# Redesigning an antibody against a Lactobacillus helveticus protein

The target is a conserved phage C-terminal domain-containing protein from Lactobacillus helveticus.

Target sequence: AYNGFNLDYQVDQLHKMLNSKTGKHYPITNQRPLIEQRLKEGFTLYDFEKAIDYLIQHQQEISLNDLIVHLPDYLNKINSN

Starting antibody, numbered sequentially along each chain: VH: QVQLVQSGAEVKKPGSSVKVSCKASGGTLNDFLLSWVRQAPGQGLEWMGWIGPKYGLTNYAQKFQGRVIITADESSNTAYMELNSLKSEDTAVYYCAKGIGYDYFRPKGSDEEVEDIWGQGTMVTVSS VL: DIVLTQTPLSLPVSLGDQASISCRSSQSLVDYGGNTFLHWYLQKPGQSPKLLIYKVSNRASGVPDRFSGSGSGTDFTLKISRVEAEDLGVYFCSQLDYSYTLTFGAGTKLELK

Backbone model:
């Protein structure tokens, strides 16, 4: 049924975005439910993009689990600056 | 077939608020994303925001952030748009619509038979 | 926010003419999935808008094949091969980005000469 969000498409887009920006091939299967939960909470692909860009600017490597778990913290830091 | 029926025209004074309803039939409101779009007389379309009732999510256009509240009542299968601190510039026809912004919000593999559904519009006139 | 610029704002035609309407975005609309969520709507006088074309080039249900959409990146075009009276009205392009915000172009009025 149509539910207002295409979660599969959004997770696949995040995966492609992350791989494209980092030049890596992140395994994502185990993290899909966590990503979906963030999207259901109202975080957008753009929120993830901001966090990824922030991490690239300030860190050499992105942990996917850390990105997802601490997404609100990264966004808060971005908005404070 | 989903149908969206809106509340009737309203005349309001500046500084007041308006709350327009949008009742869905032929489908369950929680199952789709609903947008609010307005059109001032002789002008173009202006997106105000959307609600995805299933997850309790809303998103508002920057212009209306802080003045607009979009809600849904599952028991009455009705969505509402409330616009506060009305000005004469808010005089417009207000539409609710299903399916605009299609494809970011459509289930995977179901994009072949695409159709939007719009309410009939609600004229809101703001005058002193 | 993404800005969509439509040209022309008014397009006088005779019935049977070919018509072409442009929509240009302030930034590329291609997402990471390779999709472009650029859509076209027609609003006939006194009516609600109605979807014509979605994702650049796909006709919505019931839309005649005289309507076609094309383009990529920042430049998009709606063409009508033979204008009929029922095609008159205002055409809007729109887009939805991955911040879940939606914008419309200012509209192009297709009207008789």
């Amino acid at each position: 049924a149509y539910n207002g969000f295409n979660l599969d498409y959004q997770v696949d887009q995040l995966h492609k975005m992350l791989n494209s920006k980092t030049g890596k091939h992140y395994p994502i299967t185990n993290q899909r439910p966590l990503i979906e939960q963030r999207l259901k909470e109202g975080f957008t692909l753009y929120d993830f993009e901001k966090a990824i860009d922030y991490l690239i600017q300030h860190q050499q490597e992105i942990s996917l689990n850390d990105l997802i778990v601490h997404l609100p913290d990264y966004l808060n830091k971005i908005n404070s600056n | 077939q989903v149908q969206l029926v809106q509340s009737g025209a309203e005349v309001k004074k500046p500084g007041s608020s308006v709350k327009v309803s949008c009742k869905a039939s032929g489908g369950t409101l929680n199952d789709f994303l609903l947008s609010w779009v307005r059109q001032a007389p002789g002008q173009g379309l202006e997106w105000m925001g959307w609600i995805g009732p299933k997850y309790g999510l809303t998103n508002y256009a920057q212009k209306f952030q802080g003045r607009v509240i979009i809600t849904a009542d599952e028991s009455s299968n009705t969505a509402y748009m409330e616009l506060n601190s009305l000005k004469s510039e808010d005089t417009a026809v207000y539409y609710c619509a299903k399916g605009i912004g299609y494809d970011y919000f459509r289930p995977k593999g179901s994009d072949e038979e695409v159709e939007d559904i719009w309410g009939q519009g609600t004229m809101v006139t703001v005058s002193s | 926010d993404i800005v969509l610029t439509q040209t022309p704002l008014s397009l006088p035609v005779s019935l049977g003419d070919q018509a072409s309407i442009s929509c240009r975005s302030s930034q590329s609309l291609v997402d990471y999935g390779g999709n472009t969520f650029l859509h076209w709507y027609l609003q006939k006088p006194g009516q609600s808008p109605k979807l014509l074309i979605y994702k650049v080039s796909n006709r919505a249900s019931g839309v005649p094949d005289r309507f076609s959409g094309s383009g990529s990146g920042t430049d998009f075009t709606l063409k009508i091969s033979r204008v009929e009276a029922e095609d008159l009205g205002v055409y809007f392009c729109s887009q939805l980005d991955y911040s879940y915000t939606l914008t419309f172009g200012a509209g192009t009025k297709l009207e008789l000469k």

All structures and binding outcomes here were predicted by computation, not measured.

1. Light Y98F removed the hydroxyl from a tyrosine that lay against target L45, Y46 and E49 and hydrogen-bonded to E49. Predicted affinity held steady, and the parent sequence stayed. Phenylalanine lost the E49 bond but kept the packing and reached target M17, suggesting the hydroxyl was dispensable.

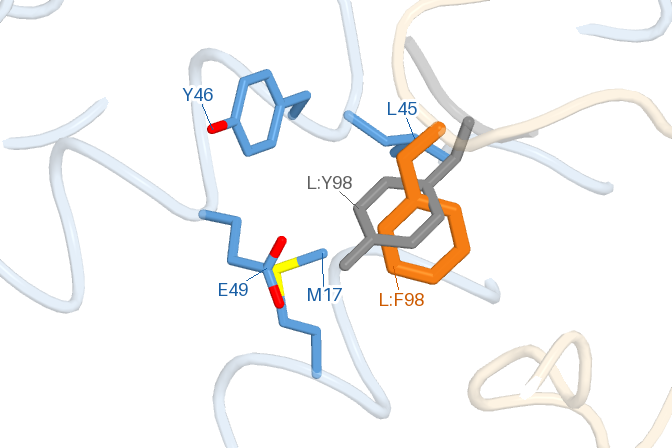
Light Y98F near target M17, L45, Y46 and E49, with the old side chain gray, the new one orange and target residues blue. Only one of the repeated predictions is pictured each time, with dashes for its possible hydrogen bonds; only those that persist from model to model count as bonds in the text.

2. Heavy D31F+L57E replaced an aspartate whose backbone bonded to target N3 and a leucine resting on target F5, K40 and G42. Together they severely compromised predicted affinity. No reliable bound arrangement emerged. A charge beside F5 may have been costly, but either change could be responsible.

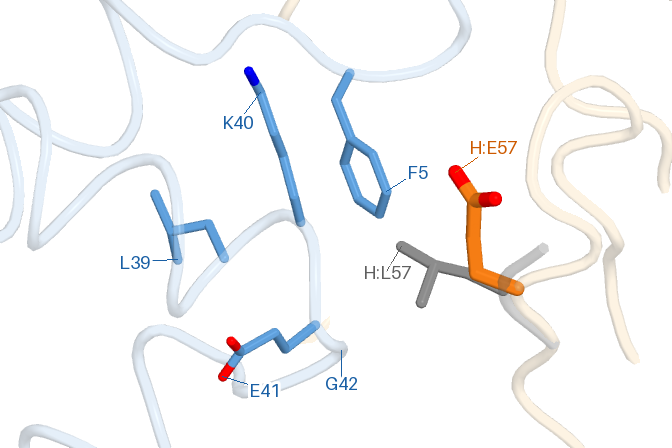
Heavy L57E, overlaid on the parent's pose, near target F5, K40 and G42.

3. Heavy Y55R + light Y98W changed the tyrosines touching target K40 and the target L45, Y46 and E49 patch, respectively. The modelled grip was looser than before. Tryptophan kept much of the old contact, while arginine moved to target E41 and heavy L57 lost K40, which may have been the cost.

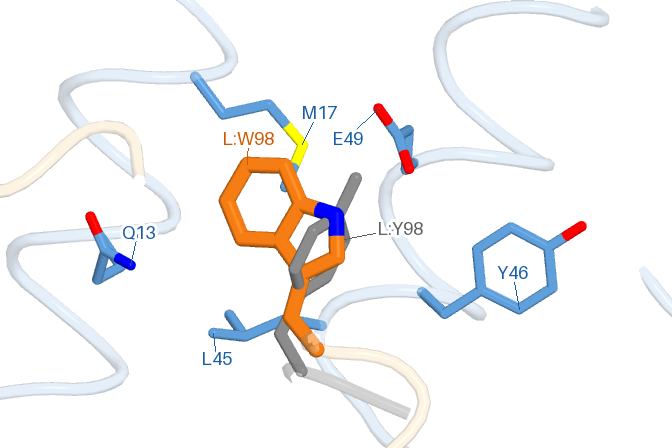
Light Y98W near target L45, Y46 and E49.

4. Heavy Y55N put a small polar residue in place of the ring against target K40. The predicted effect was unfavorable. Asparagine found no lasting contact, heavy L57 again lost K40, and heavy F105 left target G4. The ring probably supported the packing around it.

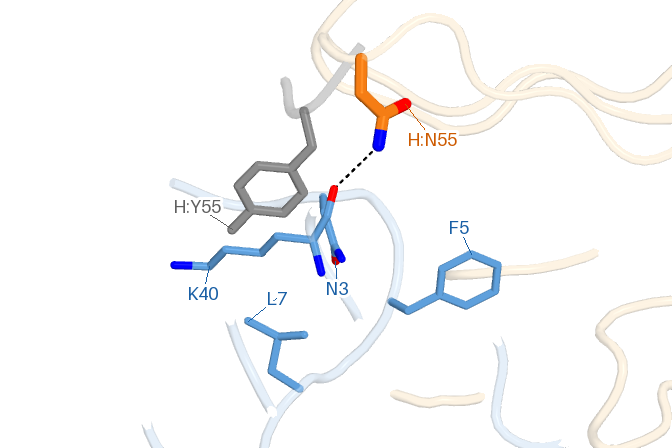
Heavy Y55N near target N3, F5, L7 and K40.

5. Heavy Y104D replaced a tyrosine that touched target Y9 and L45 and hydrogen-bonded to target N6 and Q13. Modelled engagement intensified, making this the parent sequence. Aspartate only grazed N6, and although heavy L33 gained a backbone bond to target N3, other contacts disappeared. The contacts do not explain the gain.

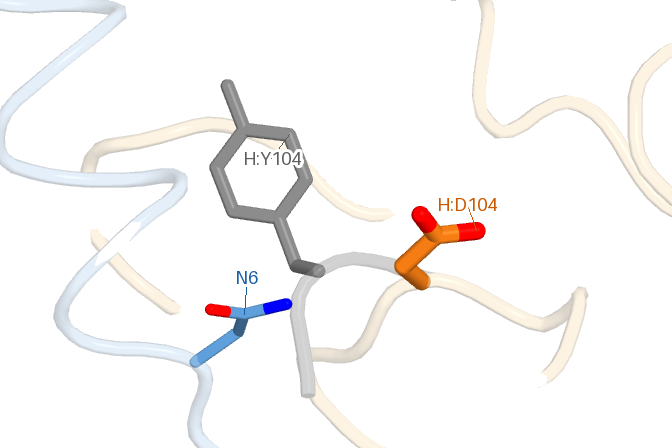
Heavy Y104D near target N6, with the earlier binder overlaid on the new pose.

6. Heavy L57V + light F37L shrank the residues lying on target F5 and K40 and on target Y9, respectively. Predicted affinity fell sharply. Valine kept both partners, but leucine scarcely reached Y9. Losing ring-to-ring packing is a plausible cause, though neither change was tested alone.

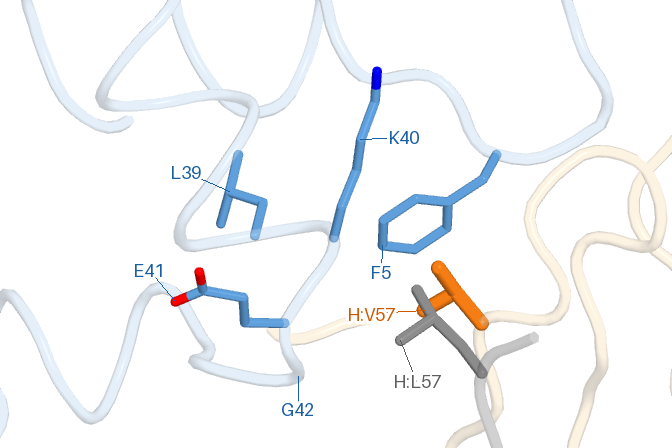
Heavy L57V near target F5 and K40.

7. Heavy G99S+E112R altered a glycine with no stable target contact and a glutamate that just brushed target A1. The pair compromised predicted affinity. Neither new residue held the target, and heavy L33 lost its bond to target N3, hinting at an indirect effect through loop shape.

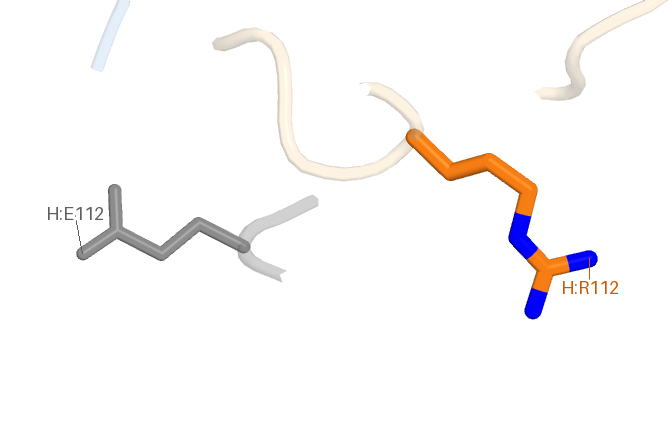
Heavy E112R, with the earlier binder overlaid on the new pose and no target residue close enough to draw.

8. Heavy Y55H put a smaller, more polar ring where tyrosine now touched target F5, L7 and K40. The computed grip was far looser. Histidine only skimmed target N3, apparently unable to cover the tyrosine's patch in this setting.

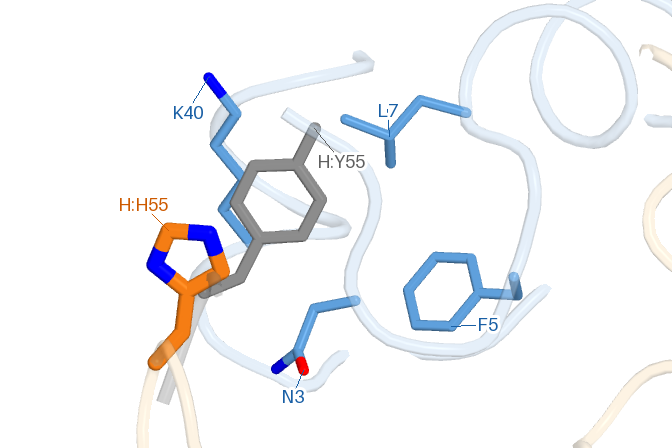
Heavy Y55H near target N3, F5, L7 and K40.

9. Heavy L33D+Y55H paired that histidine with a change to the leucine that touched target G4 and bonded to target N3 through its backbone. The prediction was favorable, and this became the parent sequence. The pose shifted: heavy D33 met target F5 and bonded to the target N6 backbone, while heavy H55 lay on target G4 and L7 and made a backbone bond with K40. Since histidine alone had fared badly, aspartate likely enabled a pose that suited it.

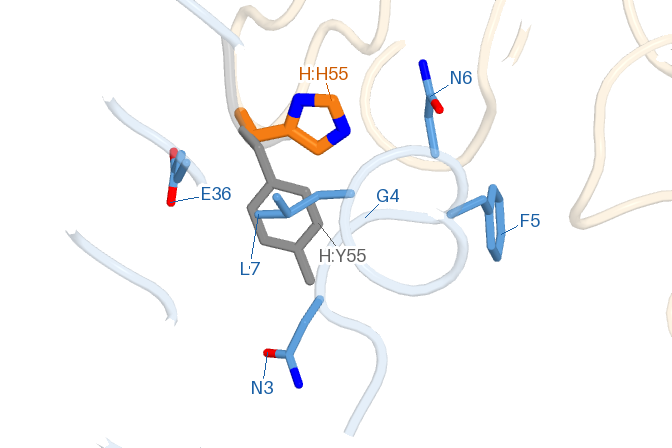
Heavy Y55H near target G4, F5, N6 and L7, with the earlier binder overlaid on the new pose.

10. Light G33S+Y100R replaced a glycine at the fringe of target Q13 and K16 and a tyrosine against target N6 and Q10. Modelled engagement faded. Serine bonded to Q13 and K16, and arginine to Q10, but the pose moved and heavy D33 and H55 lost their bonds to target N6 and K40. The new bonds perhaps did not repay those losses.

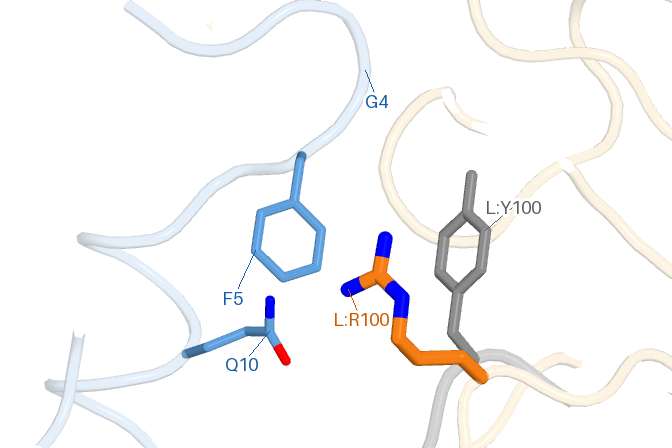
Light Y100R near target G4, F5 and Q10, with the earlier binder overlaid on the new pose.

11. Light G33R gave that same glycine, beside target Q13 and K16, a long, positively charged side chain. Predicted affinity dropped steeply. The complex had no dependable pose, so repulsion from K16 is only a possible explanation.

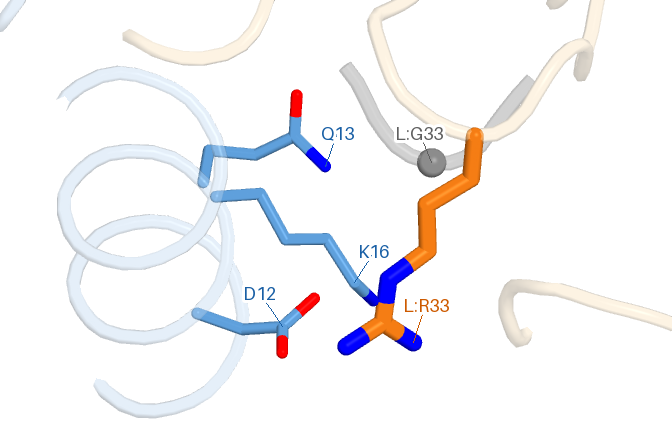
Light G33R, overlaid on the parent's pose, near target D12, Q13 and K16.

12. Light Y32D+F37L removed two rings. Y32 lay on target K16 and M17 and bonded to target Q13 and E49, while F37 rested on target Y9. Predicted affinity was badly compromised, with no convincing placement of the antibody. Lost packing and an acid near E49 could both have contributed.

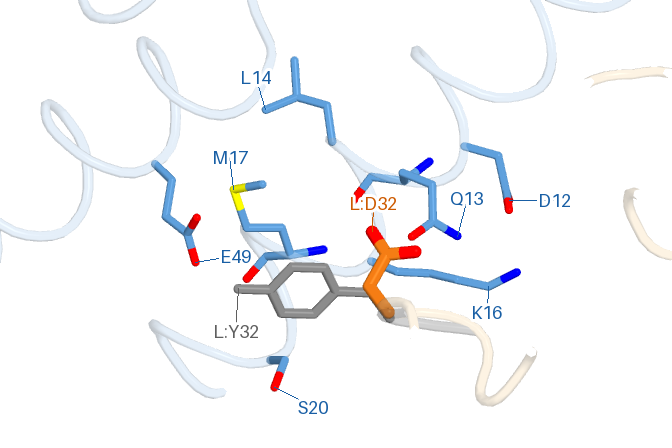
Light Y32D, overlaid on the parent's pose, near target Q13, K16, M17 and E49.

13. Light G33D brought a negative charge to the glycine's spot by target Q13 and K16. The modelled grip was looser than before. Aspartate formed a salt bridge with K16 and bonded to Q13, but also sat near target D12. With opposite charges flanking it, this position probably suits neither sign.

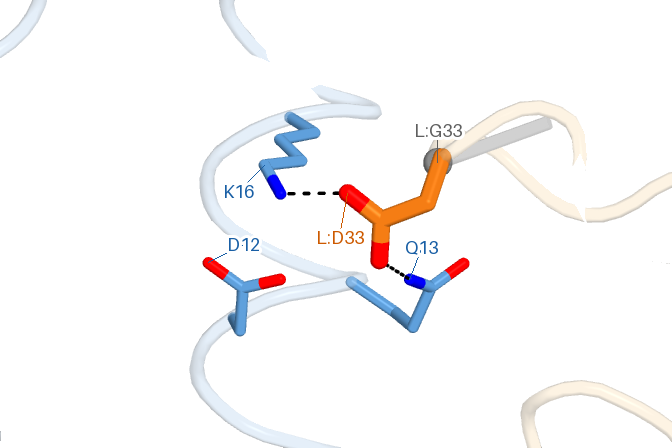
Light G33D near target D12, Q13 and K16.

14. Light Y32H shortened the aromatic residue spanning target Q13, K16, M17 and E49. The predicted effect was strongly unfavorable. No trustworthy pose formed, suggesting that tyrosine's broad face, its reach to E49, or both were needed.

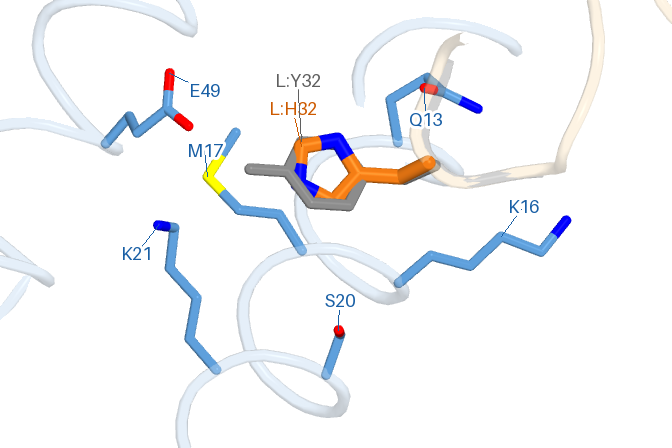
Light Y32H, overlaid on the parent's pose, near target Q13, K16, M17 and E49.

15. Heavy K108I + light G33L replaced a lysine with no steady target partner and the glycine bordering target Q13 and K16. Modelled engagement intensified, and both changes were kept. Isoleucine stayed off the target, while leucine nestled against target Y9, D12, Q13 and K16 as the pose shifted. Uncharged packing there is the likelier explanation, although heavy K108I could have helped indirectly.

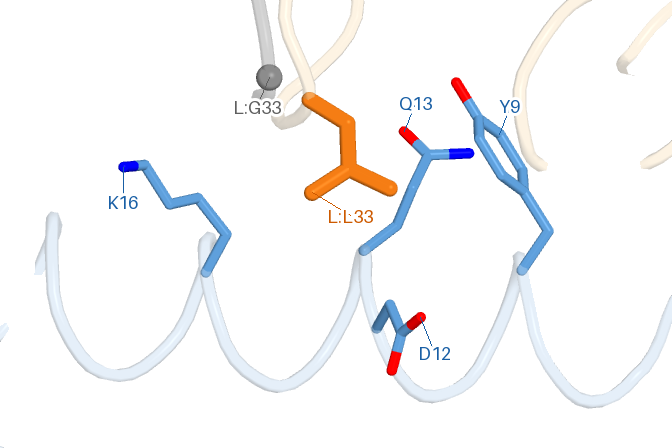
Light G33L near target Y9, D12, Q13 and K16.

That variant was the best overall, carrying heavy L33D+Y55H+Y104D+K108I and light G33L. Its interface was modelled confidently, and its predicted binding was far better than the starting antibody's.

Final sequence: VH: QVQLVQSGAEVKKPGSSVKVSCKASGGTLNDFDLSWVRQAPGQGLEWMGWIGPKHGLTNYAQKFQGRVIITADESSNTAYMELNSLKSEDTAVYYCAKGIGYDDFRPIGSDEEVEDIWGQGTMVTVSS VL: DIVLTQTPLSLPVSLGDQASISCRSSQSLVDYLGNTFLHWYLQKPGQSPKLLIYKVSNRASGVPDRFSGSGSGTDFTLKISRVEAEDLGVYFCSQLDYSYTLTFGAGTKLELK

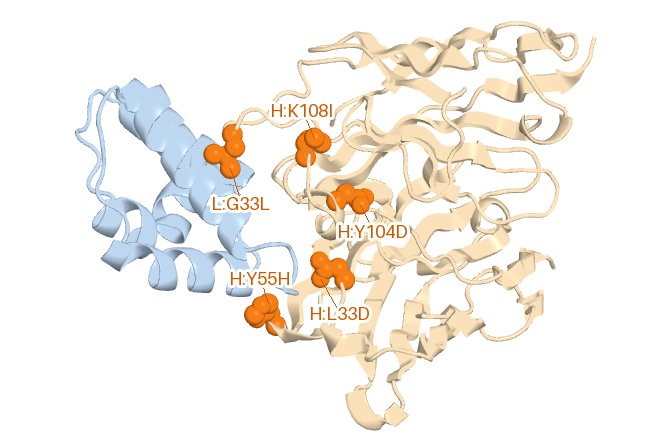
The final complex, with the target pale blue, the binder pale orange and the changed side chains as orange spheres.

Along the target's helices, the predictions favor aromatic and nonpolar cover: tyrosine at light 32 over target K16 and M17, probably phenylalanine at light 37 on target Y9, and leucine at light 33 between target D12 and K16. Light 98 accepted tyrosine or phenylalanine against target L45 and Y46.

At the target's N-terminal loop, they favor heavy D33 bonding to Y2 and the F5 backbone, with heavy W50, L57 and Y102 and light Y100 packing around F5. Heavy 55 appears to need a ring near target K40, with histidine succeeding only alongside heavy D33. Heavy 104 did better as aspartate than tyrosine, despite little direct contact.

The predictions argue against charge at light 33, smaller residues at light 32 and asparagine at heavy 55. An added hydrogen bond or salt bridge was not enough by itself to improve predicted binding.